# Shaping a minibinder against a bacterial acyl-CoA thioester hydrolase

The edge of a β-strand offers backbone hydrogen bonds that almost any extended peptide could make. The chemical problem is to choose side chains that hold a partner strand in register and suit the neighbouring surface. On this bacterial acyl-CoA thioester hydrolase, that surface mixes aromatic rings with polar and charged groups.

Target sequence: MAHRFTCTERVQFSDTDMAGIVHFSNFFRYMERVEHAFFRSLGFSIVDPLEPGQERVGWPRVHASCDYMAPLRFEEEFECELIVEEVRSKVLRHLIRFWKKDGTLAAEGRITAACVRKDPTTGQMKAVAIPQRFVDKIEAAPPELLKRPEKIIPG

Starting binder, 67 residues: GVEYRSTEMYFYYNDDGSLTKYIEVLRIKFDGKDNIYANVYYTDDNGEEYVIYLQVTEEELEELINS

Predicted complex (target, then binder):
Amino acid sequence: MAHRFTCTERVQFSDTDMAGIVHFSNFFRYMERVEHAFFRSLGFSIVDPLEPGQERVGWPRVHASCDYMAPLRFEEEFECELIVEEVRSKVLRHLIRFWKKDGTLAAEGRITAACVRKDPTTGQMKAVAIPQRFVDKIEAAPPELLKRPEKIIPG
Amino acid sequence: GVEYRSTEMYFYYNDDGSLTKYIEVLRIKFDGKDNIYANVYYTDDNGEEYVIYLQVTEEELEELINS
Repeated sequence: MAHRFTCTERVQFSDTDMAGIVHFSNFFRYMERVEHAFFRSLGFSIVDPLEPGQERVGWPRVHASCDYMAPLRFEEEFECELIVEEVRSKVLRHLIRFWKKDGTLAAEGRITAACVRKDPTTGQMKAVAIPQRFVDKIEAAPPELLKRPEKIIPG
Repeated sequence: GVEYRSTEMYFYYNDDGSLTKYIEVLRIKFDGKDNIYANVYYTDDNGEEYVIYLQVTEEELEELINS
């Protein structure tokens, strides 16, 4: 059971404004990449064939947010930390933190994704219970991990 | 100066799974005041993209996201 995932990113020129600072909209692109990397780390891939009896589901976002505390700059490496905030019957919510190398929290965001399936009769997308293959591998993080860290000033 | 406090996004879908619209809510501190902007993005049946730029109160925002 997994409730936490980390990876490293580097700010690209195309991510930044004229001042060399990451434009706020790119945090949502970072969050999407981190979410996909988390699923991939658990063995889920949209390109791999499903096992017999499994149905393909989608994970459209229904809500996302990001709070900004410190800028990320061109060429800066930063750590993305994904924490599973909540696992509901049809919904996953992830908390994602962006850490500068000096330990500063640059931003903290959330993604809420609904589990959907295409109805084979009508072609319509419907919210469905999260398939067992995901439930077997994903757990909500302990509540203490969800608390936003306090800023620490190095002594 | 301009300080971005947060961004919040709401996504709305048709029954076929295609995106009807999404709303980008920006909370920005500007000239010492907190402001709320809502950018409403939608795509028509021809695939043409449109955007409406709004400055809203909290009450107006609540109506917008629930409409």

All structures here are predicted, and effects on binding are computed from them rather than measured.

The binder's first strand pairs with the target strand running from Val62 to Tyr68, beside a target helix bearing Phe24 and Phe28. Below, target residues are labelled as such, and all others belong to the binder. Each mutant is compared with the reference, the best design so far.

## Mutant 1

Phe11→Leu/Tyr13→Asp removes rings that lie against target Arg61 to His63 and target Pro60 and Arg61, respectively. The predicted strength of binding shrinks sharply. No reliable bound arrangement emerges, which suggests that one or both rings help seat the strand.

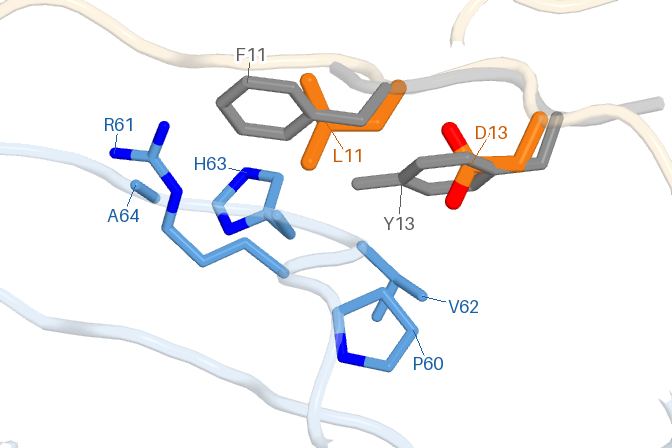
Phe11→Leu/Tyr13→Asp is overlaid on the reference pose near target Pro60 to Ala64, with old side chains gray, new ones orange and target residues blue. The close-ups each come from a single predicted structure, whose polar contacts are dashed; a bond that most other predictions lack is treated as absent in the text.

## Mutant 2

Arg5→Lys/Glu8→Lys/Phe11→Met alters Arg5, whose backbone pairs with target Tyr68, and Glu8 and Phe11, which both touch target His63. In the model, this looks like a far worse binder than the reference. Its placement is uncertain, possibly because of the charge reversal at position 8 or the missing ring at 11.

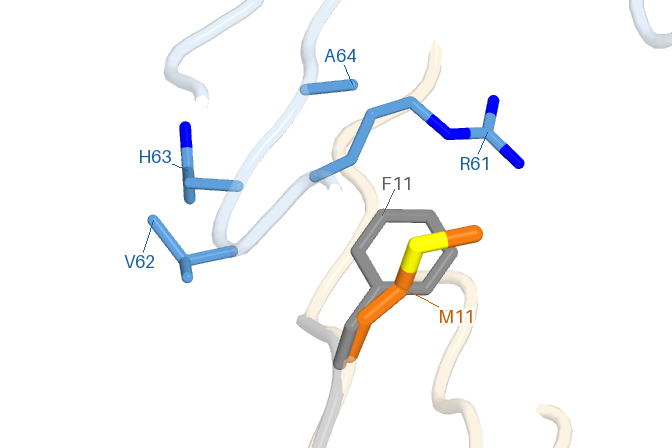
Phe11→Met is superimposed on the reference pose beside target Arg61 to Ala64.

## Mutant 3

Tyr13→Asn/Asp15→Ser/Asp16→Glu changes the strand's end and the following loop. Tyr13 hydrogen-bonds to the backbone of target Arg61, Asp15 pairs with target Met125, and Asp16 grazes target Gly123 and Met125. The model suggests that affinity is lower than before. Ser15 keeps the backbone bond and meets target Gln124, but Asn13 hardly reaches target Pro60 and Arg61, a likely cost of its shorter side chain.

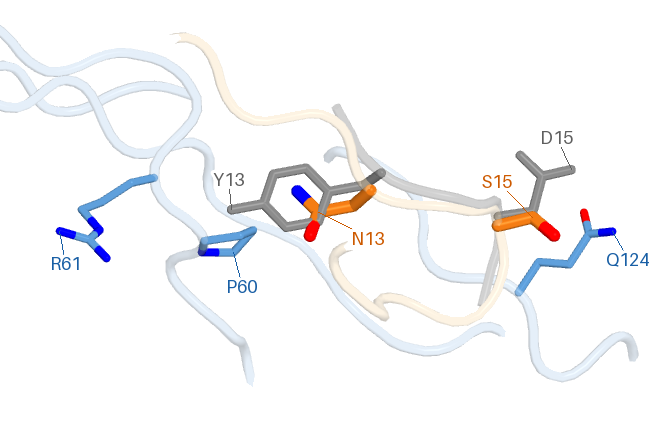
Tyr13→Asn and Asp15→Ser appear with target Pro60, Arg61 and Gln124.

## Mutant 4

Tyr4 rests on target Phe24 and Tyr68, while Glu8 hydrogen-bonds to target His63 and Tyr10 leans on it. For Tyr4→Trp/Glu8→Ser/Tyr10→His, the computed strength of binding shrinks. His10 retains its contact, but Trp4 loses target Tyr68 and Ser8 touches only target Ser65. Serine is probably too short to reach the histidine.

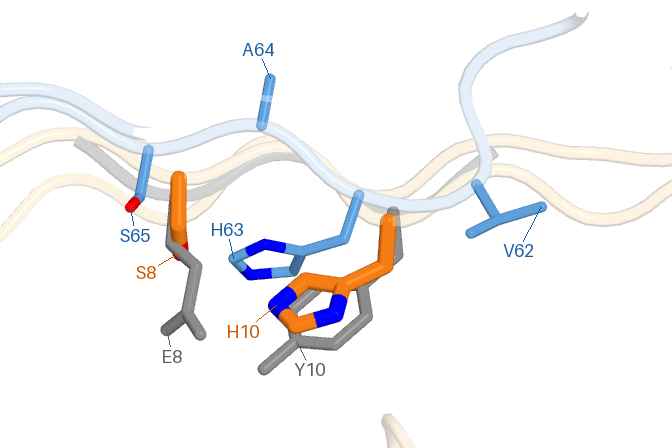
Glu8→Ser and Tyr10→His are shown along target Val62 to Ser65.

## Mutant 5

Tyr13→Gln/Asp16→Val replaces the ring on target Pro60 and Arg61 and a loosely engaged loop residue. This is predicted to be a worse binder than the reference. Both new residues merely brush the target, and Phe11 loses its backbone bond to target Val62. A flexible amide seems a poor replacement for tyrosine's broad packing face.

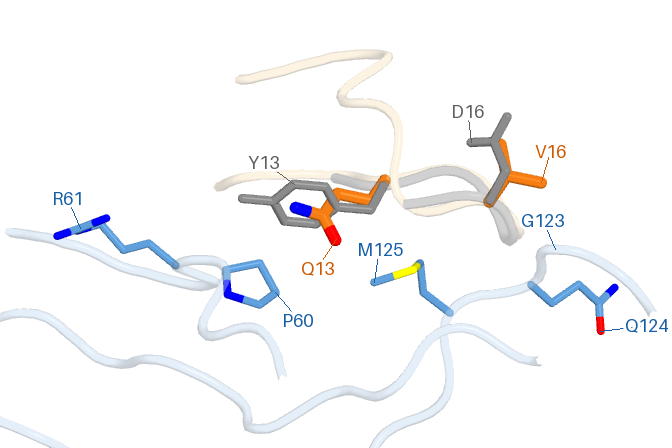
Tyr13→Gln/Asp16→Val is drawn with target Pro60, Arg61 and Gly123 to Met125.

## Mutant 6

Glu8→His/Phe11→Ser/Leu26→Phe changes two neighbours of target His63 and a second-strand residue touching target Phe24. The model suggests that this leaves affinity far lower. It finds no dependable complex, so blame is hard to assign, though serine offers little of the nonpolar surface that Phe11 supplies.

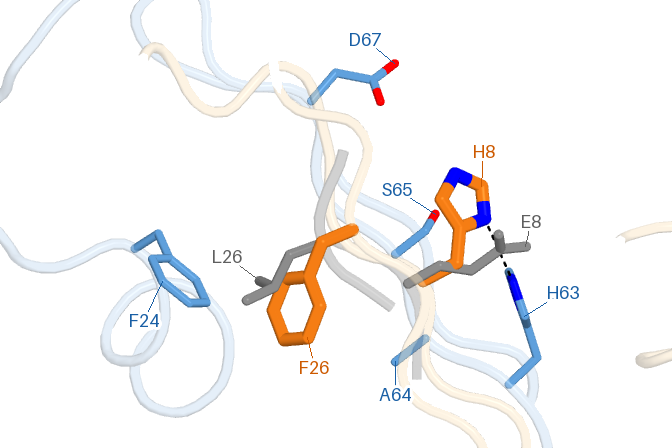
Glu8→His and Leu26→Phe appear with target Phe24, His63 and Ser65.

## Mutant 7

Tyr4, Ser6 and Glu8 contact target Tyr68, Asp67 and His63, respectively. For Tyr4→Phe/Ser6→Pro/Glu8→Lys, the expected strength of binding falls steeply, and the binder cannot be placed with confidence. Proline lacks an amide hydrogen and restricts the backbone, so it may disrupt the strand, while the charge reversal could add to the damage.

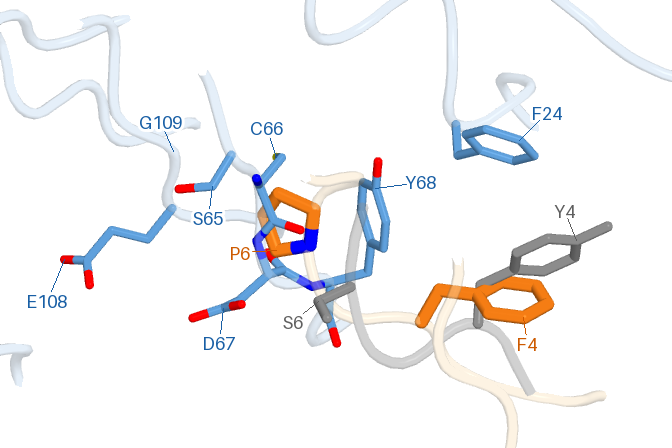
Tyr4→Phe and Ser6→Pro are laid onto the reference pose near target Phe24, Asp67 and Tyr68.

## Mutant 8

Met9→Leu/Tyr22→Lys changes a residue lying on target Phe28 and a second-strand residue with no lasting target contact. In the model, this looks like a better binder than the reference. Leu9 keeps target Phe28 and now packs against its backbone partner, target Ala64. The branched side chain may fit more snugly, although Lys22, still away from the target, could help indirectly. Both substitutions are carried forward.

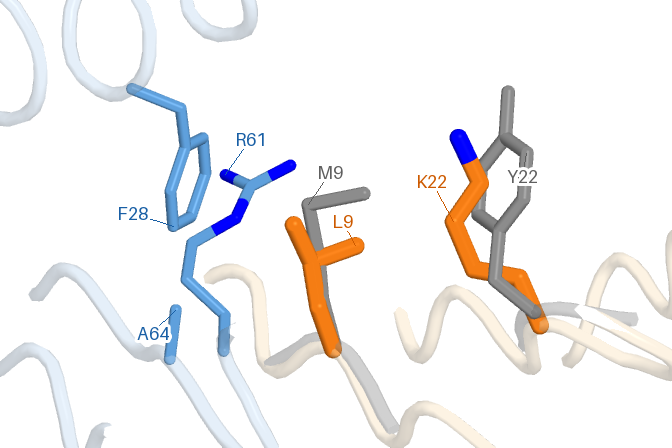
Met9→Leu/Tyr22→Lys is shown with target Phe28, Arg61 and Ala64.

## Mutant 9

Tyr4→Gly/Arg5→Met/Leu9→Gln alters two neighbours of target Tyr68 and the leucine on target Phe28 and Ala64. Modelled affinity ends up much lower than before. Met5 gains packing on target Phe24 and Tyr68, but Gly4 makes no steady contact and Gln9 stops packing on target Ala64. Glycine may loosen the strand, and glutamine puts a polar group in a nonpolar spot.

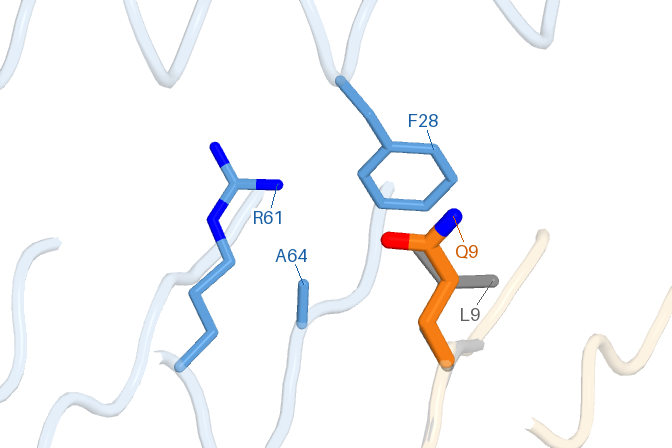
Leu9→Gln is drawn beside target Phe28, Arg61 and Ala64.

## Mutant 10

Leu9 sits on target Phe28, Tyr13 covers target Pro60 and Arg61, and Asp16 skims target Gly123. For Leu9→Tyr/Tyr13→Leu/Asp16→Trp, the predicted strength of binding persists, and the reference stays. Tyr9 keeps target Phe28, Leu13 holds only target Pro60, and Trp16 settles against target Gly123 and Gln124. The added loop packing may offset losses along the strand.

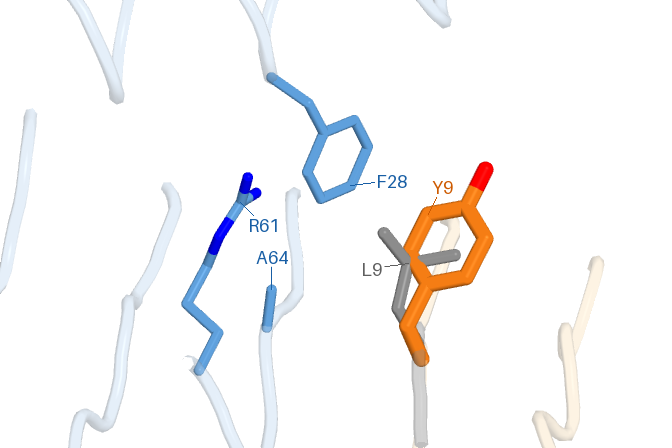
Leu9→Tyr appears near target Phe28, Arg61 and Ala64.

## Mutant 11

Ser6→Met/Leu9→Phe/Asp15→Glu changes residues contacting target Asp67, Phe28 and Met125, respectively. This is modelled as a far worse binder than the reference. Those contacts survive, and Glu15 adds a hydrogen bond to target Gln124, but packing is lost between position 9 and target Ala64 and between Glu8 and target His63. These changes do not readily explain so large a drop.

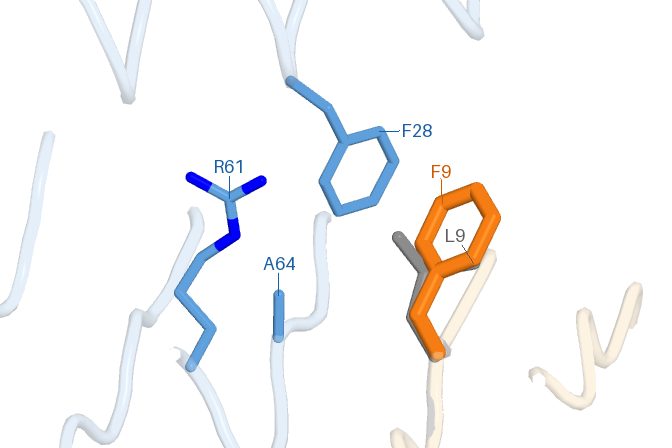
Leu9→Phe is shown among target Phe28, Arg61 and Ala64.

## Mutant 12

Arg5→Met/Thr7→Ala/Asp16→Lys involves Arg5, paired with target Tyr68, and Asp16, which only grazes the target. Thr7 sits among target Phe24, Phe28 and Tyr68, hydrogen-bonding to the last. The model suggests that the substitutions leave affinity higher than before, and all three enter the reference.

Met5 lies across target Phe24 and Tyr68, Ala7 keeps the aromatic contacts without that hydrogen bond, and Lys16 bonds to the backbone of target Thr122. Glu24 replaces Tyr4 against target Phe24, while Phe11 loses its backbone bond. Nonpolar side chains plausibly suit this aromatic patch, but no substitution can be credited alone.

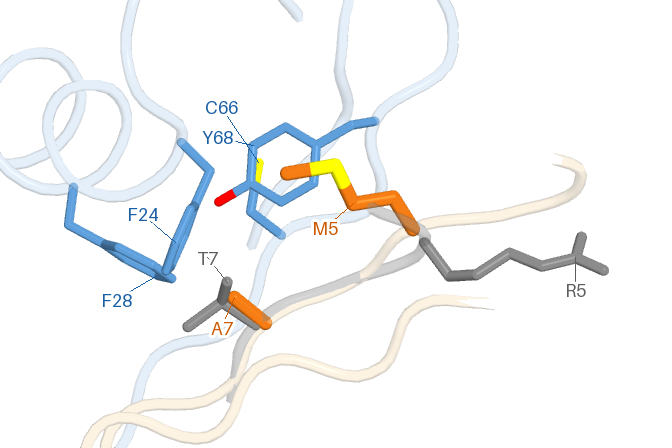
Arg5→Met and Thr7→Ala appear with target Phe24, Phe28, Cys66 and Tyr68.

## Mutant 13

Tyr10 touches target His63, Lys16 bonds to target Thr122, and Lys21 has no stable target partner. For Tyr10→Phe/Lys16→Asp/Lys21→Arg, the computed strength of binding holds about level, so the reference is kept. Phe10 preserves the histidine contact, while Asp16 loses the loop bond. Neither that bond nor the Tyr10 hydroxyl seems essential.

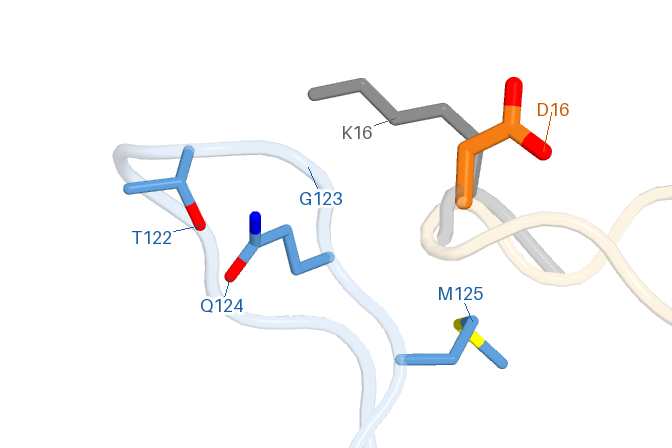
Lys16→Asp is drawn beside target Thr122 to Met125.

## Mutant 14

Glu8→Leu/Tyr10→Lys replaces two side chains flanking target His63. In the prediction, this looks like a much worse binder than the reference. Leu8 touches the histidine but cannot hydrogen-bond to it, and Lys10 leaves it altogether. The imidazole ring seems best served by a polar partner and an aromatic neighbour.

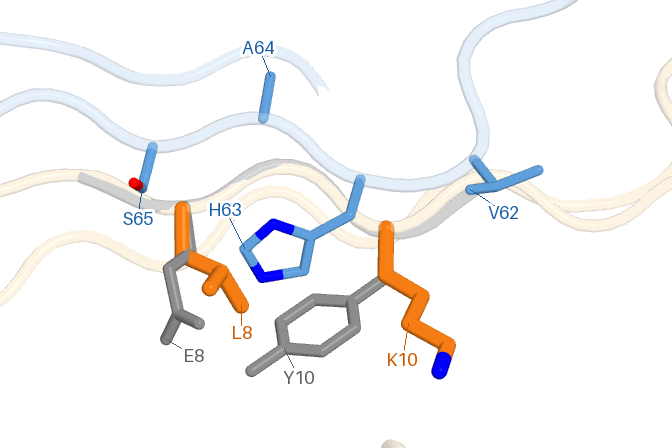
Glu8→Leu/Tyr10→Lys is shown along target Val62 to Ser65.

## Mutant 15

Ser6→Phe/Lys16→Tyr/Gly17→Phe puts rings at positions beside target Asp67, Thr122 and Met125, respectively. The model puts affinity far lower than before. Phe17 reaches target Val62, Ala114, Val116 and Met125, but the binder shifts, and Leu9, Phe11 and Tyr13 each lose some packing. Even a new salt bridge from Glu3 to target Arg148 apparently fails to repay the disturbed fit.

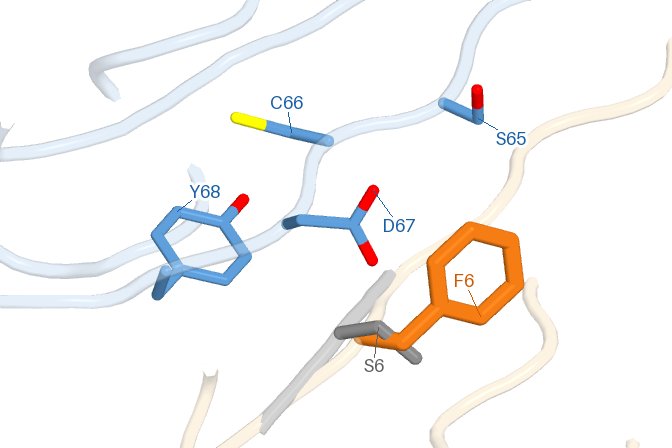
Ser6→Phe appears beside target Ser65 to Tyr68.

## Mutant 16

Glu8 and Tyr10 engage target His63, and Asp15 pairs with target Met125. For Glu8→Asp/Tyr10→Met/Asp15→Asn, the predicted strength of binding shrinks greatly. The histidine contacts remain, but Asp8 no longer packs on target Ser65 and Asn15 loses the backbone bond. Either loss may matter, as may the missing ring at position 10.

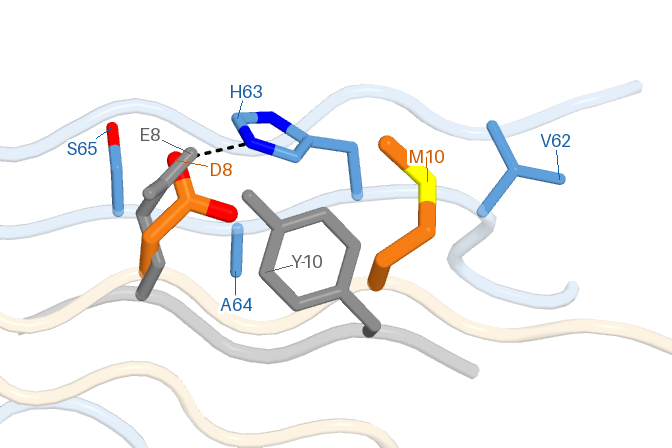
Glu8→Asp and Tyr10→Met are drawn with target Val62 to Ser65.

## Mutant 17

Ala7→Trp/Glu24→Leu changes the small residue in the target's aromatic patch and a second-strand neighbour of target Phe24. This is expected to be a far worse binder than the reference. Trp7 makes extensive contacts, reaching target Phe27 and Met31, yet Leu24 scarcely meets target Phe24 and Leu9 stops packing on target Ala64. The bulky indole may wedge the surfaces apart.

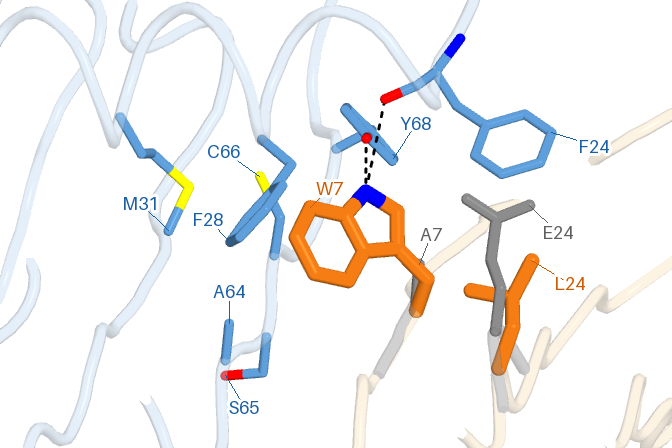
Ala7→Trp/Glu24→Leu is shown with target Phe24, Phe28, Met31 and Tyr68.

## Mutant 18

Glu8→Arg/Asp15→Tyr replaces the acidic residues that meet target His63 and Met125. The model suggests that this leaves affinity much lower, and it yields no trustworthy placement. As with the Lys8 mutants, a positive charge at position 8 is a plausible but unisolated cause.

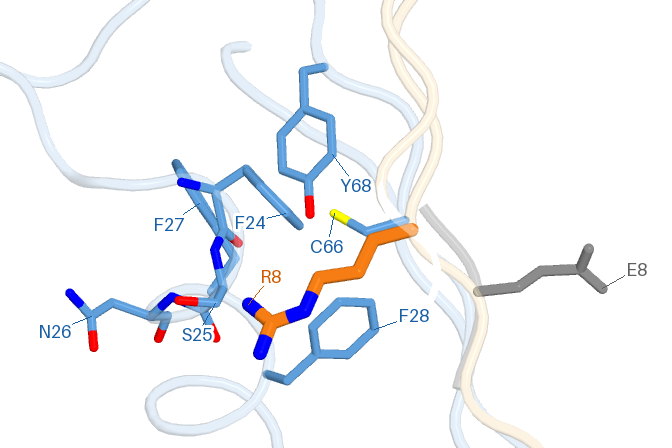
Glu8→Arg is overlaid on the reference pose, with target Phe24 to Phe28, Cys66 and Tyr68 drawn.

## Mutant 19

Leu9 and Leu26 rest against target Phe28 and Phe24, respectively. For Leu9→Tyr/Leu26→Glu, the modelled strength of binding drops sharply. Both new residues keep those partners, but Tyr9 does not pack on target Ala64 and Glu24 leaves target Phe24. Since Tyr9 is tolerated alongside other changes in mutant 10, a carboxylate against a nonpolar ring is the likelier problem.

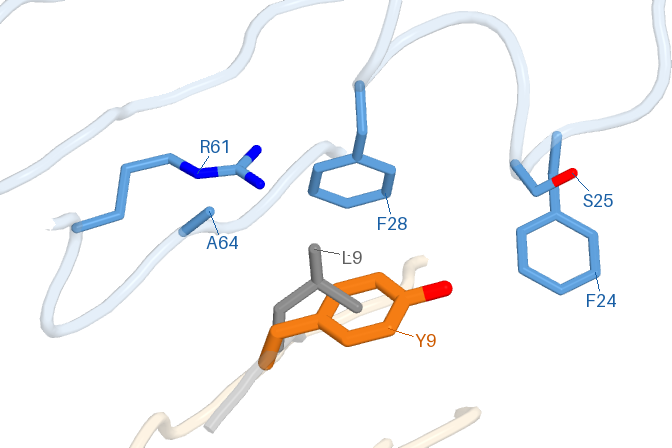
Leu9→Tyr appears with target Phe24, Phe28 and Ala64.

## What this target wants from a binder

The best design is mutant 12, which carries Arg5→Met/Thr7→Ala/Met9→Leu/Asp16→Lys/Tyr22→Lys. It is predicted to bind far better than the start, and its interface is modelled with confidence.

Final sequence: GVEYMSAELYFYYNDKGSLTKKIEVLRIKFDGKDNIYANVYYTDDNGEEYVIYLQVTEEELEELINS

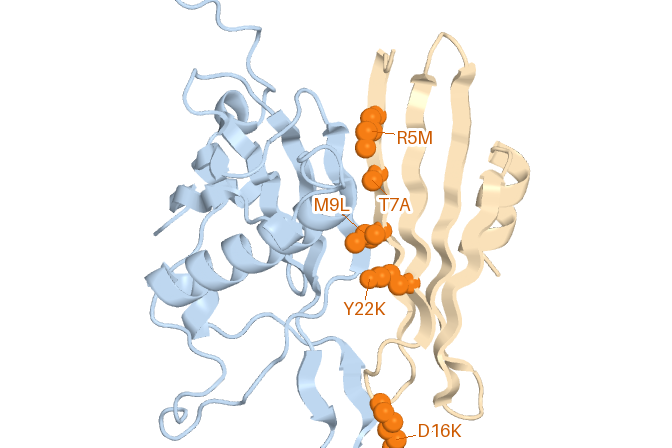
The whole final complex shows the target in pale blue and the binder in pale orange, with side chains that differ from the start as orange spheres.

The predictions favor an intact strand from positions 5 to 13, paired with the target's strand edge. Toward target Phe24, Phe28 and Tyr68, they favor nonpolar side chains of fitting size: methionine at 5, a small residue at 7, and leucine at 9 and 26. Around target His63, they favor glutamate at 8 and aromatic rings at 10 and 11. Position 13 appears to need enough nonpolar surface to cover target Pro60, and Asp15 is worth keeping, whereas position 16 is more permissive.

Because substitutions always come in groups here, these preferences are inferences. The predictions count against proline or glycine in the pairing strand, positive charge at 8, polar amides at 13, an acid at 26, and bulky additions that win new contacts at the expense of the existing fit.